# Antibody Fv variants against the metal-sulfur cluster assembly factor

Target sequence: MQPADIPTALKHRLQRIEDPEMGLSILDLGLIYGFEEKDNAVRLTMTLTSPTCPMGGLITDQVEEALAACFPGKPTEVVVTFDPPWTPERMTDDAF

Starting Fv, numbered sequentially along each chain: VH: QVQLVQSGAEVKKPGSSVKVSCKASGYNFDINFLNWVRQAPGQGLEWMGRVFADIGYTDYAEKFKKRVTITADKSTSTAYMELSSLRSEDTAVYYCARLLGKSVKQDYWGQGTLVTVSS VL: EIVLTQSPDFQSVTPKEKVTITCSANSAVKYIYWYQQKPDQSPKLWVHGKGQLASGVPSRFSGSGSGTDFTLTINSLEAEDAATYYCHHRSKYGYTFGGGTKVEIK

Here is the predicted structure of the unmutated complex.
Amino acid sequence: MQPADIPTALKHRLQRIEDPEMGLSILDLGLIYGFEEKDNAVRLTMTLTSPTCPMGGLITDQVEEALAACFPGKPTEVVVTFDPPWTPERMTDDAF
Amino acid sequence: QVQLVQSGAEVKKPGSSVKVSCKASGYNFDINFLNWVRQAPGQGLEWMGRVFADIGYTDYAEKFKKRVTITADKSTSTAYMELSSLRSEDTAVYYCARLLGKSVKQDYWGQGTLVTVSS
Amino acid sequence: EIVLTQSPDFQSVTPKEKVTITCSANSAVKYIYWYQQKPDQSPKLWVHGKGQLASGVPSRFSGSGSGTDFTLTINSLEAEDAATYYCHHRSKYGYTFGGGTKVEIK
């Protein structure tokens, strides 16, 4: 699933979430791998720029808050994966 | 706080190679692109390439990609630019630079390294 | 591959007058950055890709344009503005600079 499949309201909130070390939006970095809305539940699959990113918890907490805001009353889940690992090729032109 | 400190000036003969170093401090070197830009005397700026140190990812300008190798050593936060088969037109100041994206953050440039290629 | 063509290569301008520098891309780009460089110095970011001035840049500078055509304007030239100005493009595929425009005080 591509970032363009994300609901507009969620995309706007995610755009404001930045990786504090790179100073770029997680959307501009291409950290979102997928989004699913199934059985009245929501799952967002994402990555981080590194498995040892010290700011990973801060970023994922903000993503969870964005999901909760956009889907009140629904179960939400943020899945972090490094398969495939992130590379700079995932960055969008808006990152530059 | 952010600093990019480059190795000293070099004089080289045509046909040889040069390796310029750039030591970074004051930011997370591994996850930020480091760029190499050169400027021949009286000429404009030329982007040569960049490295993303964490995974060794590189991009090179088409003009240079057959002669330039950009590397990084994460343990010392140091990037290297090696240019081979030097010619007189390679005489230039070589800069390393942290060129950030669309945000209002400040770019950071090294002091430059003069490489003179003469017979 | 993006190619940036600047015009003019050189301007000699009377103090307090307007300077206009153009940058044309060979295909549409989202953002153009501008750099100022004085002799024997590293280039300095001057105008960000969205037109915002870098820290410390006087308000007499402005960047504008879209698509393939972009402009840097100095609405009232000061002596300290004598420098060479470069347009610059950044993308996920690489970076490029325009050829530069040298601005001098007449």

All structures and binding effects described here were predicted by computation rather than measured in the laboratory.

## VH F to L at position 52; VL K to N at position 92

With these changes, the predicted hold on the target loosened greatly, and the starting design remained the baseline. VH F52, in CDR-H2, had packed against target W86 and P88, and VL K92, in CDR-L3, against target F96. Both replacements offered less packing surface, but the variant could not be placed reliably, leaving the cause uncertain.

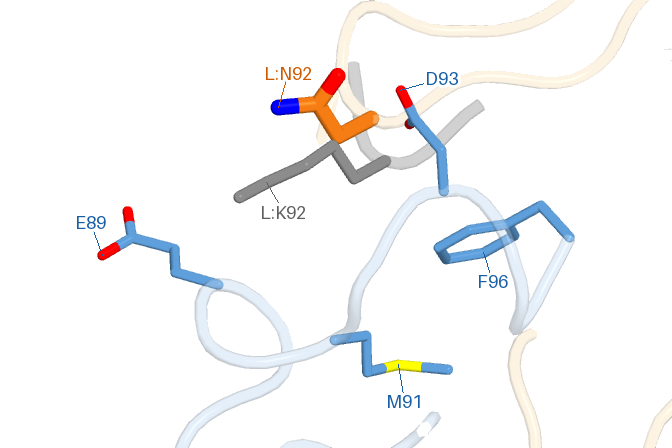
VL K to N at position 92, overlaid on the baseline pose near target M91, D93 and F96, with the old side chain gray, the new orange and target residues blue. In every panel, a dashed line is a polar contact in that particular model; the description keeps to bonds found in a majority of the models.

## VH D to L at position 54; VL R to I at position 90 and K to V at position 92

This variant was predicted to bind far worse and was discarded. VH D54 had only grazed target T49 and S50, whereas VL R90 and K92 had both lain against target F96. Shorter, branched side chains may not have reached that ring, although no dependable pose emerged to show this.

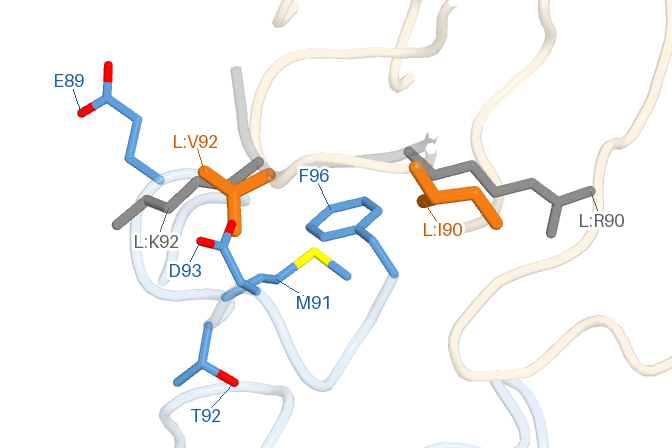
VL R to I at position 90 and K to V at position 92, overlaid on the baseline pose near target D93 and F96.

## VH F to L at position 52 and K to R at position 102

Under these changes, predicted affinity went down, and neither was kept. VH L52 merely brushed target P88 and lost W86, suggesting that this surface suited a flat aromatic ring. In CDR-H3, VH R102 kept a hydrogen bond to the target D94 backbone and reached F96, but despite its positive charge it lost the lysine's salt bridge to target D28.

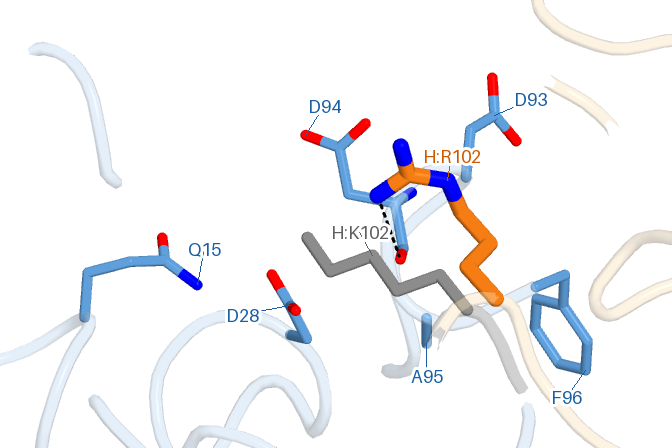
VH K to R at position 102, with target D28, D94 and F96.

## VH K to Y at position 102; VL R to M at position 90 and S to F at position 91

When the binder took on these changes, its predicted engagement was severely impaired, and the baseline stood. No trustworthy pose was obtained. Tyrosine could not replace the VH K102 salt bridge, and the other changes may have disturbed CDR-L3, where VL R90 had packed on target F96 and VL S91 had skimmed D93 and F96.

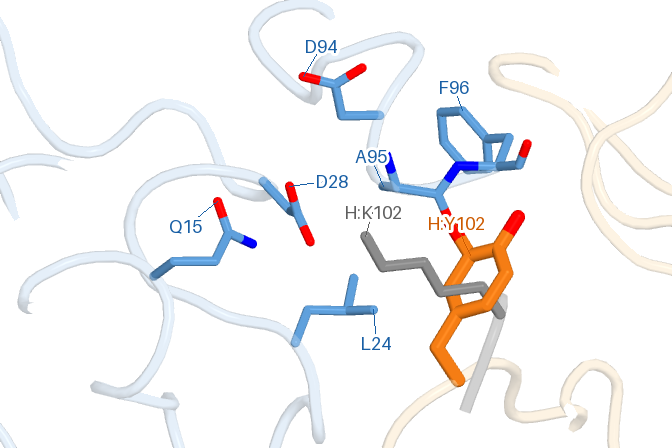
VH K to Y at position 102, with target D28, D94 and F96.

## VH N to H at position 32, Y to W at position 57 and G to L at position 101

With these changes, the modelled hold tightened, and the variant became the baseline. VH L101 packed against target F96, which glycine had scarcely touched. VH W57 retained the tyrosine's contacts with target P88 and E89 using a larger ring, while VH H32 gave up a faint contact with target E21.

Elsewhere, VH F33 reached target M91 and VH K102 formed a backbone hydrogen bond with target A95, although VH N28 lost its bond to target E21 and VL Y33 its packing on F96. Added hydrophobic burial plausibly helped, but no single change could be credited.

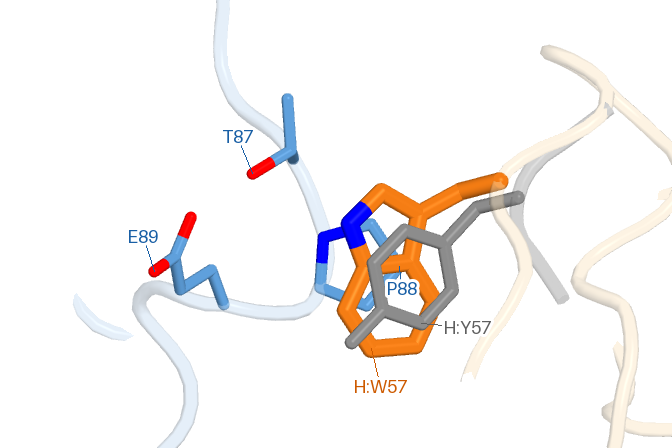
VH Y to W at position 57, with target T87, P88 and E89.

## VH D to L at position 54; VL Y to R at position 31 and R to Q at position 90

This variant was predicted to bind better and replaced the baseline. In CDR-L1, VL R31 donated a hydrogen bond to the target F96 backbone, where tyrosine had made no stable contact, a likely source of the gain. VL Q90 still packed on F96, so that contact needed no charge. VH L54 touched target T49 and S50 only lightly, and its earlier appearance in a poor variant had evidently not ruled it out.

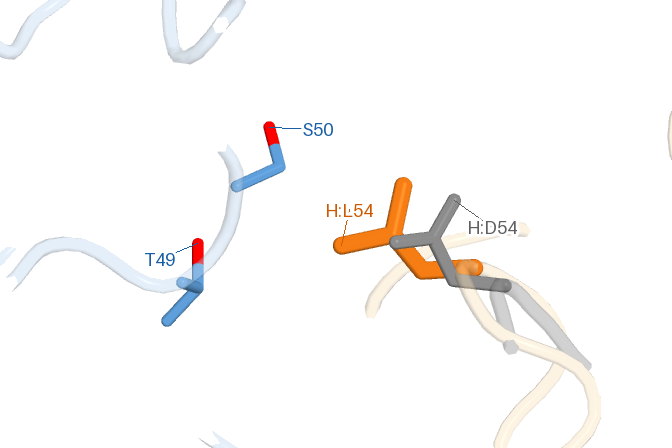
VH D to L at position 54, with target T49 and S50.

## VH F to L at position 33; VL S to D at position 91 and K to D at position 92

Under these changes, predicted affinity fell steeply, and they were dropped. VH F33, in CDR-H1, had packed on target P88, M91 and F96, while VL K92 had hydrogen-bonded with target M91 and D93. The pose was unresolved, but a lost ring and two new carboxylates near acidic target D93 were plausible liabilities.

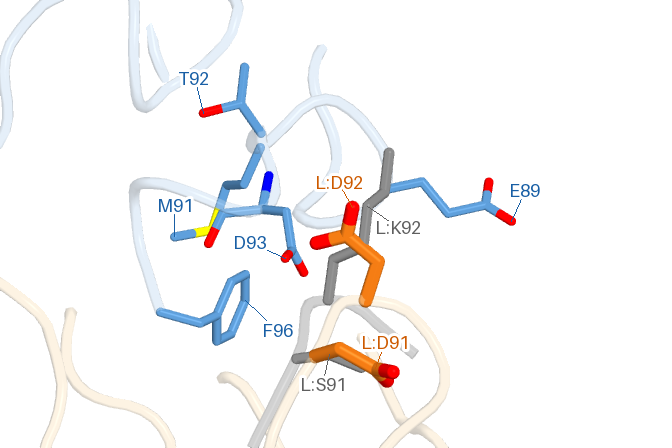
VL S to D at position 91 and K to D at position 92, overlaid on the baseline pose near target D93 and F96.

## VH F to P at position 33; VL K to E at position 30 and Y to S at position 95

Once the binder carried these changes, its predicted engagement was greatly weakened, leaving the baseline in place. VH P33 retained only a glancing contact with target M91. VL E30 lost the lysine's salt bridge to target D94, which it would be expected to repel, and VL S95 lost a marginal contact with target F96.

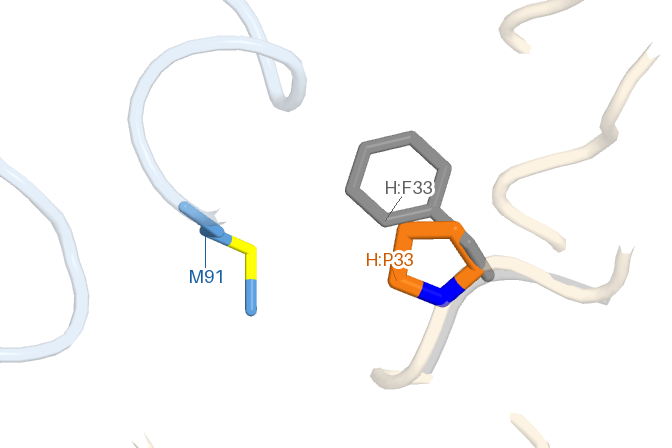
VH F to P at position 33 near target M91, with the old binder overlaid on the new pose.

## VH R to N at position 50; VL R to T at position 31 and Y to D at position 33

With these changes, the predicted hold loosened sharply, and none was retained. All three original residues had met target F96: VH R50 by packing, VL R31 by a hydrogen bond to its backbone and VL Y33 only slightly. None of the shorter replacements made steady contact, and the shift toward negative charge probably suited this acidic region poorly.

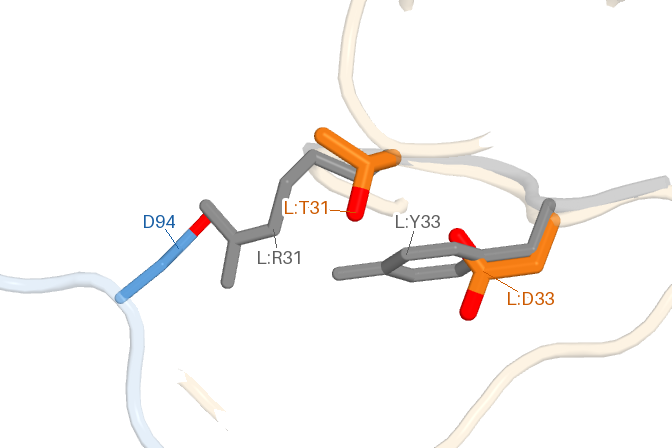
VL R to T at position 31 and Y to D at position 33 near target D94, with the old binder overlaid on the new pose.

## VH L to W at position 54; VL Y to E at position 33 and K to R at position 92

This variant was predicted to bind worse and was set aside. VH W54 packed against target S50 and P51, and VL R92 exchanged the lysine's hydrogen bonds for a salt bridge to target D93. However, VL E33 lost touch with the target, VH I31 and F52 left target M22, and VH F33 left target F96. These losses apparently outweighed the new contacts.

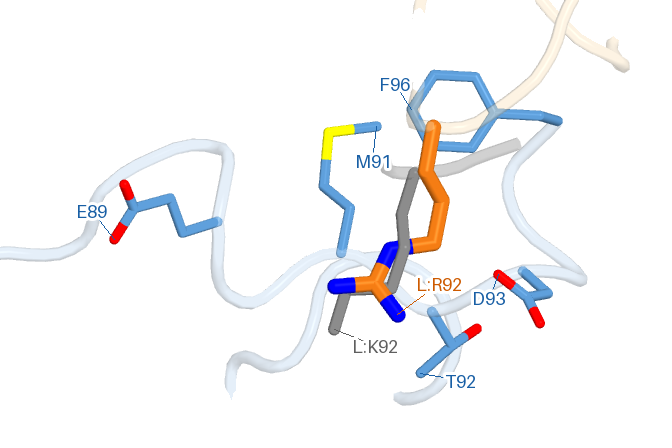
VL K to R at position 92, with target M91, D93 and F96.

## VH I to L at position 31 and S to G at position 103; VL Q to E at position 90

Under these changes, computed affinity dropped substantially, and the baseline was retained. VH L31 kept target E21 but lost M22. VH S103 had hydrogen-bonded to the target M22 backbone and packed on G23 and L24, all of which glycine forfeited. VL E90 only skimmed target F96, so the modelled grip appeared to weaken on two separate target loops.

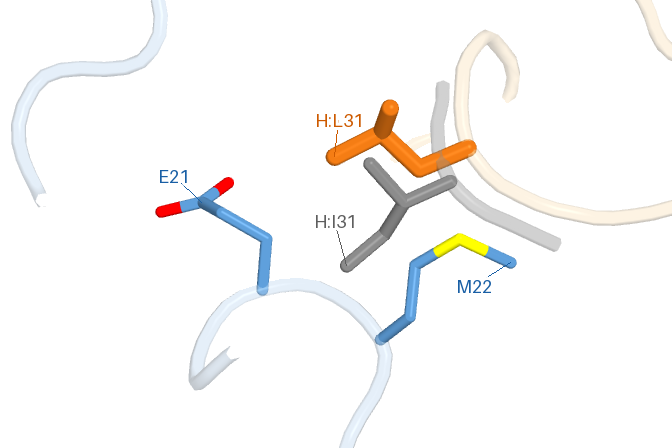
VH I to L at position 31, with target E21 and M22.

## VH F to T at position 52 and L to Y at position 101

When the binder adopted these changes, its predicted engagement was heavily impaired, and both were abandoned. VH Y101 added target M22, L24 and M91 to the leucine's contact with F96, whereas VH T52 kept target P88 but lost M22 and W86. The missing ring at VH 52 may have dominated, although crowding by the tyrosine could not be excluded.

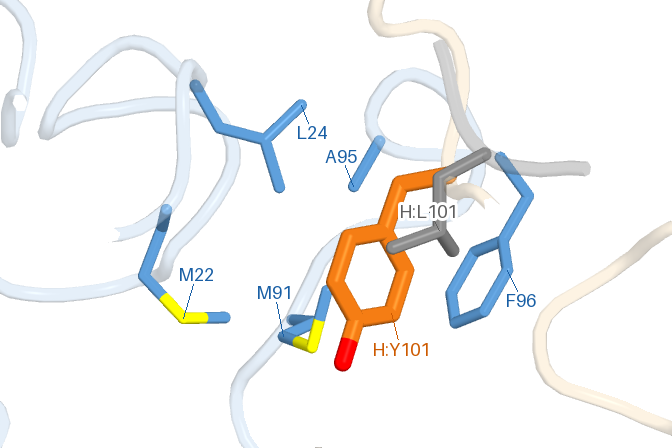
VH L to Y at position 101, with target M22, L24, M91 and F96.

## VH L to V at position 54; VL S to G at position 91 and Y to K at position 95

With these changes, the modelled hold became far looser, and the baseline persisted. All three positions touched the target lightly before and after, so their own contacts did not explain the result. VH I31, F33 and K102 lost packing on target M22, F96 and A95, respectively, perhaps because the binder's loops had shifted.

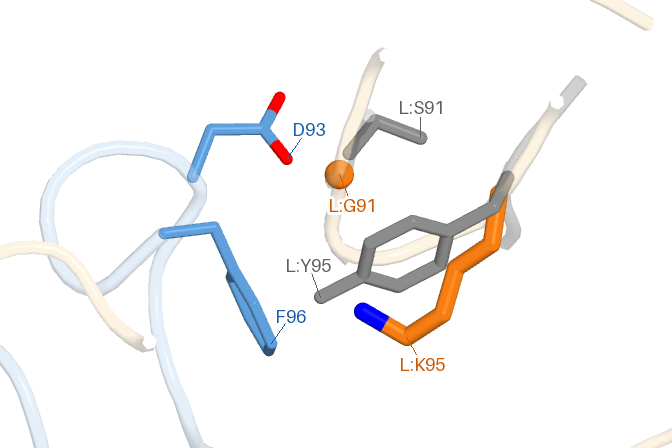
VL S to G at position 91 and Y to K at position 95, with target D93 and F96.

## VH I to V at position 55; VL S to N at position 91

This variant was predicted to bind better and became the baseline. The smaller VH V55 traded packing on target T87 for light contacts with T49, W86, T87 and P88, while VL N91 grazed target D93 and F96 as serine had. These contacts offered no clear explanation for the gain.

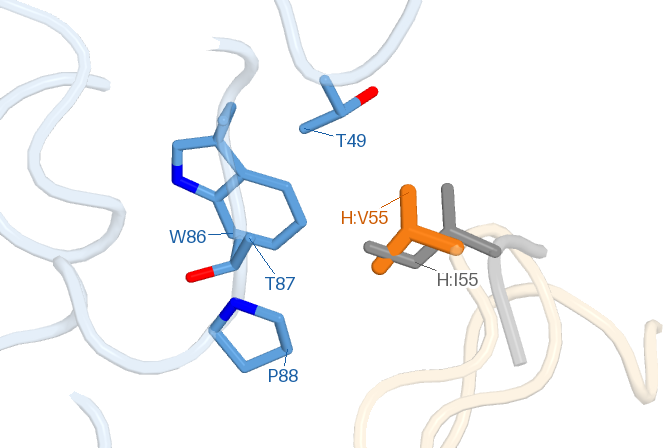
VH I to V at position 55, with target T49, W86, T87 and P88.

## VH L to F at position 54 and K to Y at position 102; VL Y to M at position 95

Under these changes, predicted affinity went down markedly, and they were not kept. VH Y102 preserved the backbone bond with target A95 and packed on F96, but lost L24 and the salt bridge to D28. VH F54 moved from target T49 to S50 and P51, and VL M95 made no lasting contact. As with tryptophan at VH 54, packing on target M22 and between VH F33 and target F96 disappeared, hinting that bulk there displaced neighboring residues.

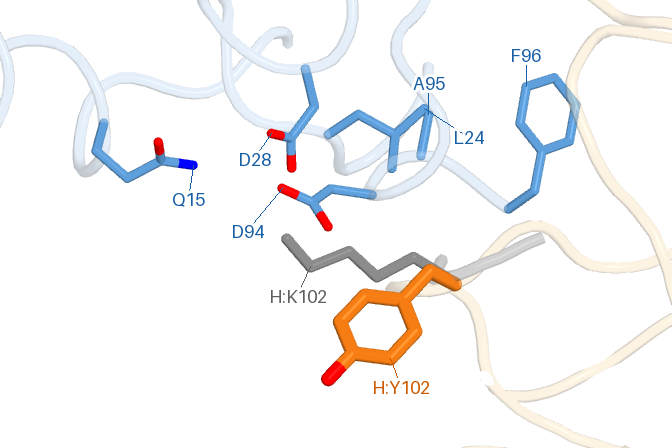
VH K to Y at position 102, with target L24, D28, A95 and F96.

## The final design and the target's preferences

The best design carried VH H32, L54, V55, W57 and L101 with VL R31, Q90 and N91. It was predicted to bind far better than the start, with a confidently modelled interface.

Final sequence: VH: QVQLVQSGAEVKKPGSSVKVSCKASGYNFDIHFLNWVRQAPGQGLEWMGRVFALVGWTDYAEKFKKRVTITADKSTSTAYMELSSLRSEDTAVYYCARLLLKSVKQDYWGQGTLVTVSS VL: EIVLTQSPDFQSVTPKEKVTITCSANSAVKRIYWYQQKPDQSPKLWVHGKGQLASGVPSRFSGSGSGTDFTLTINSLEAEDAATYYCHHQNKYGYTFGGGTKVEIK

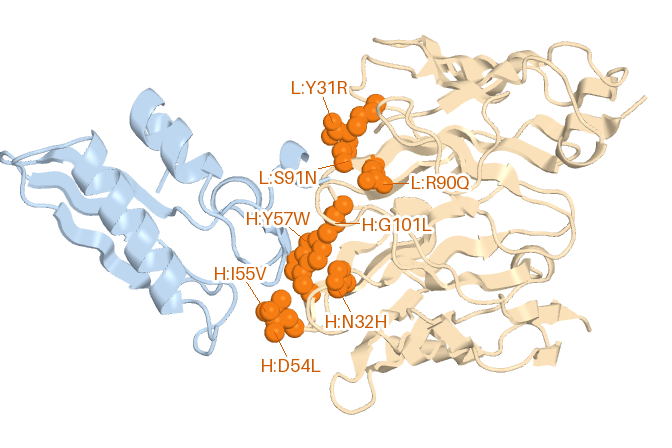
The final complex, with the target pale blue, the binder pale orange and side chains differing from the start as orange spheres.

Because changes were always combined, preferences at individual positions remained inferences. The predictions favored enclosing target F96 with aromatic VH F33, aliphatic VH L101 and the long side chains of VH R50 and VL K92, while VL R31 bonded to its backbone. They also favored aromatic rings at VH 52 and 57 against target W86 to E89, and VH I31 and the small, polar VH S103 against the target loop from E21 to L24. Lysines at VH 102 and VL 30 complemented target D28 and D94, and moderate aliphatic side chains suited VH 54 and 55.

The predictions disfavored variants that placed acidic residues in the VL loops facing target D93 to F96, removed the rings at VH 33, VH 52 or VL 95, or put aromatic bulk at VH 54. Variants replacing VH K102 or VL K92, even with arginine, were also predicted to fare worse, and new contacts generally did not compensate for losing established ones.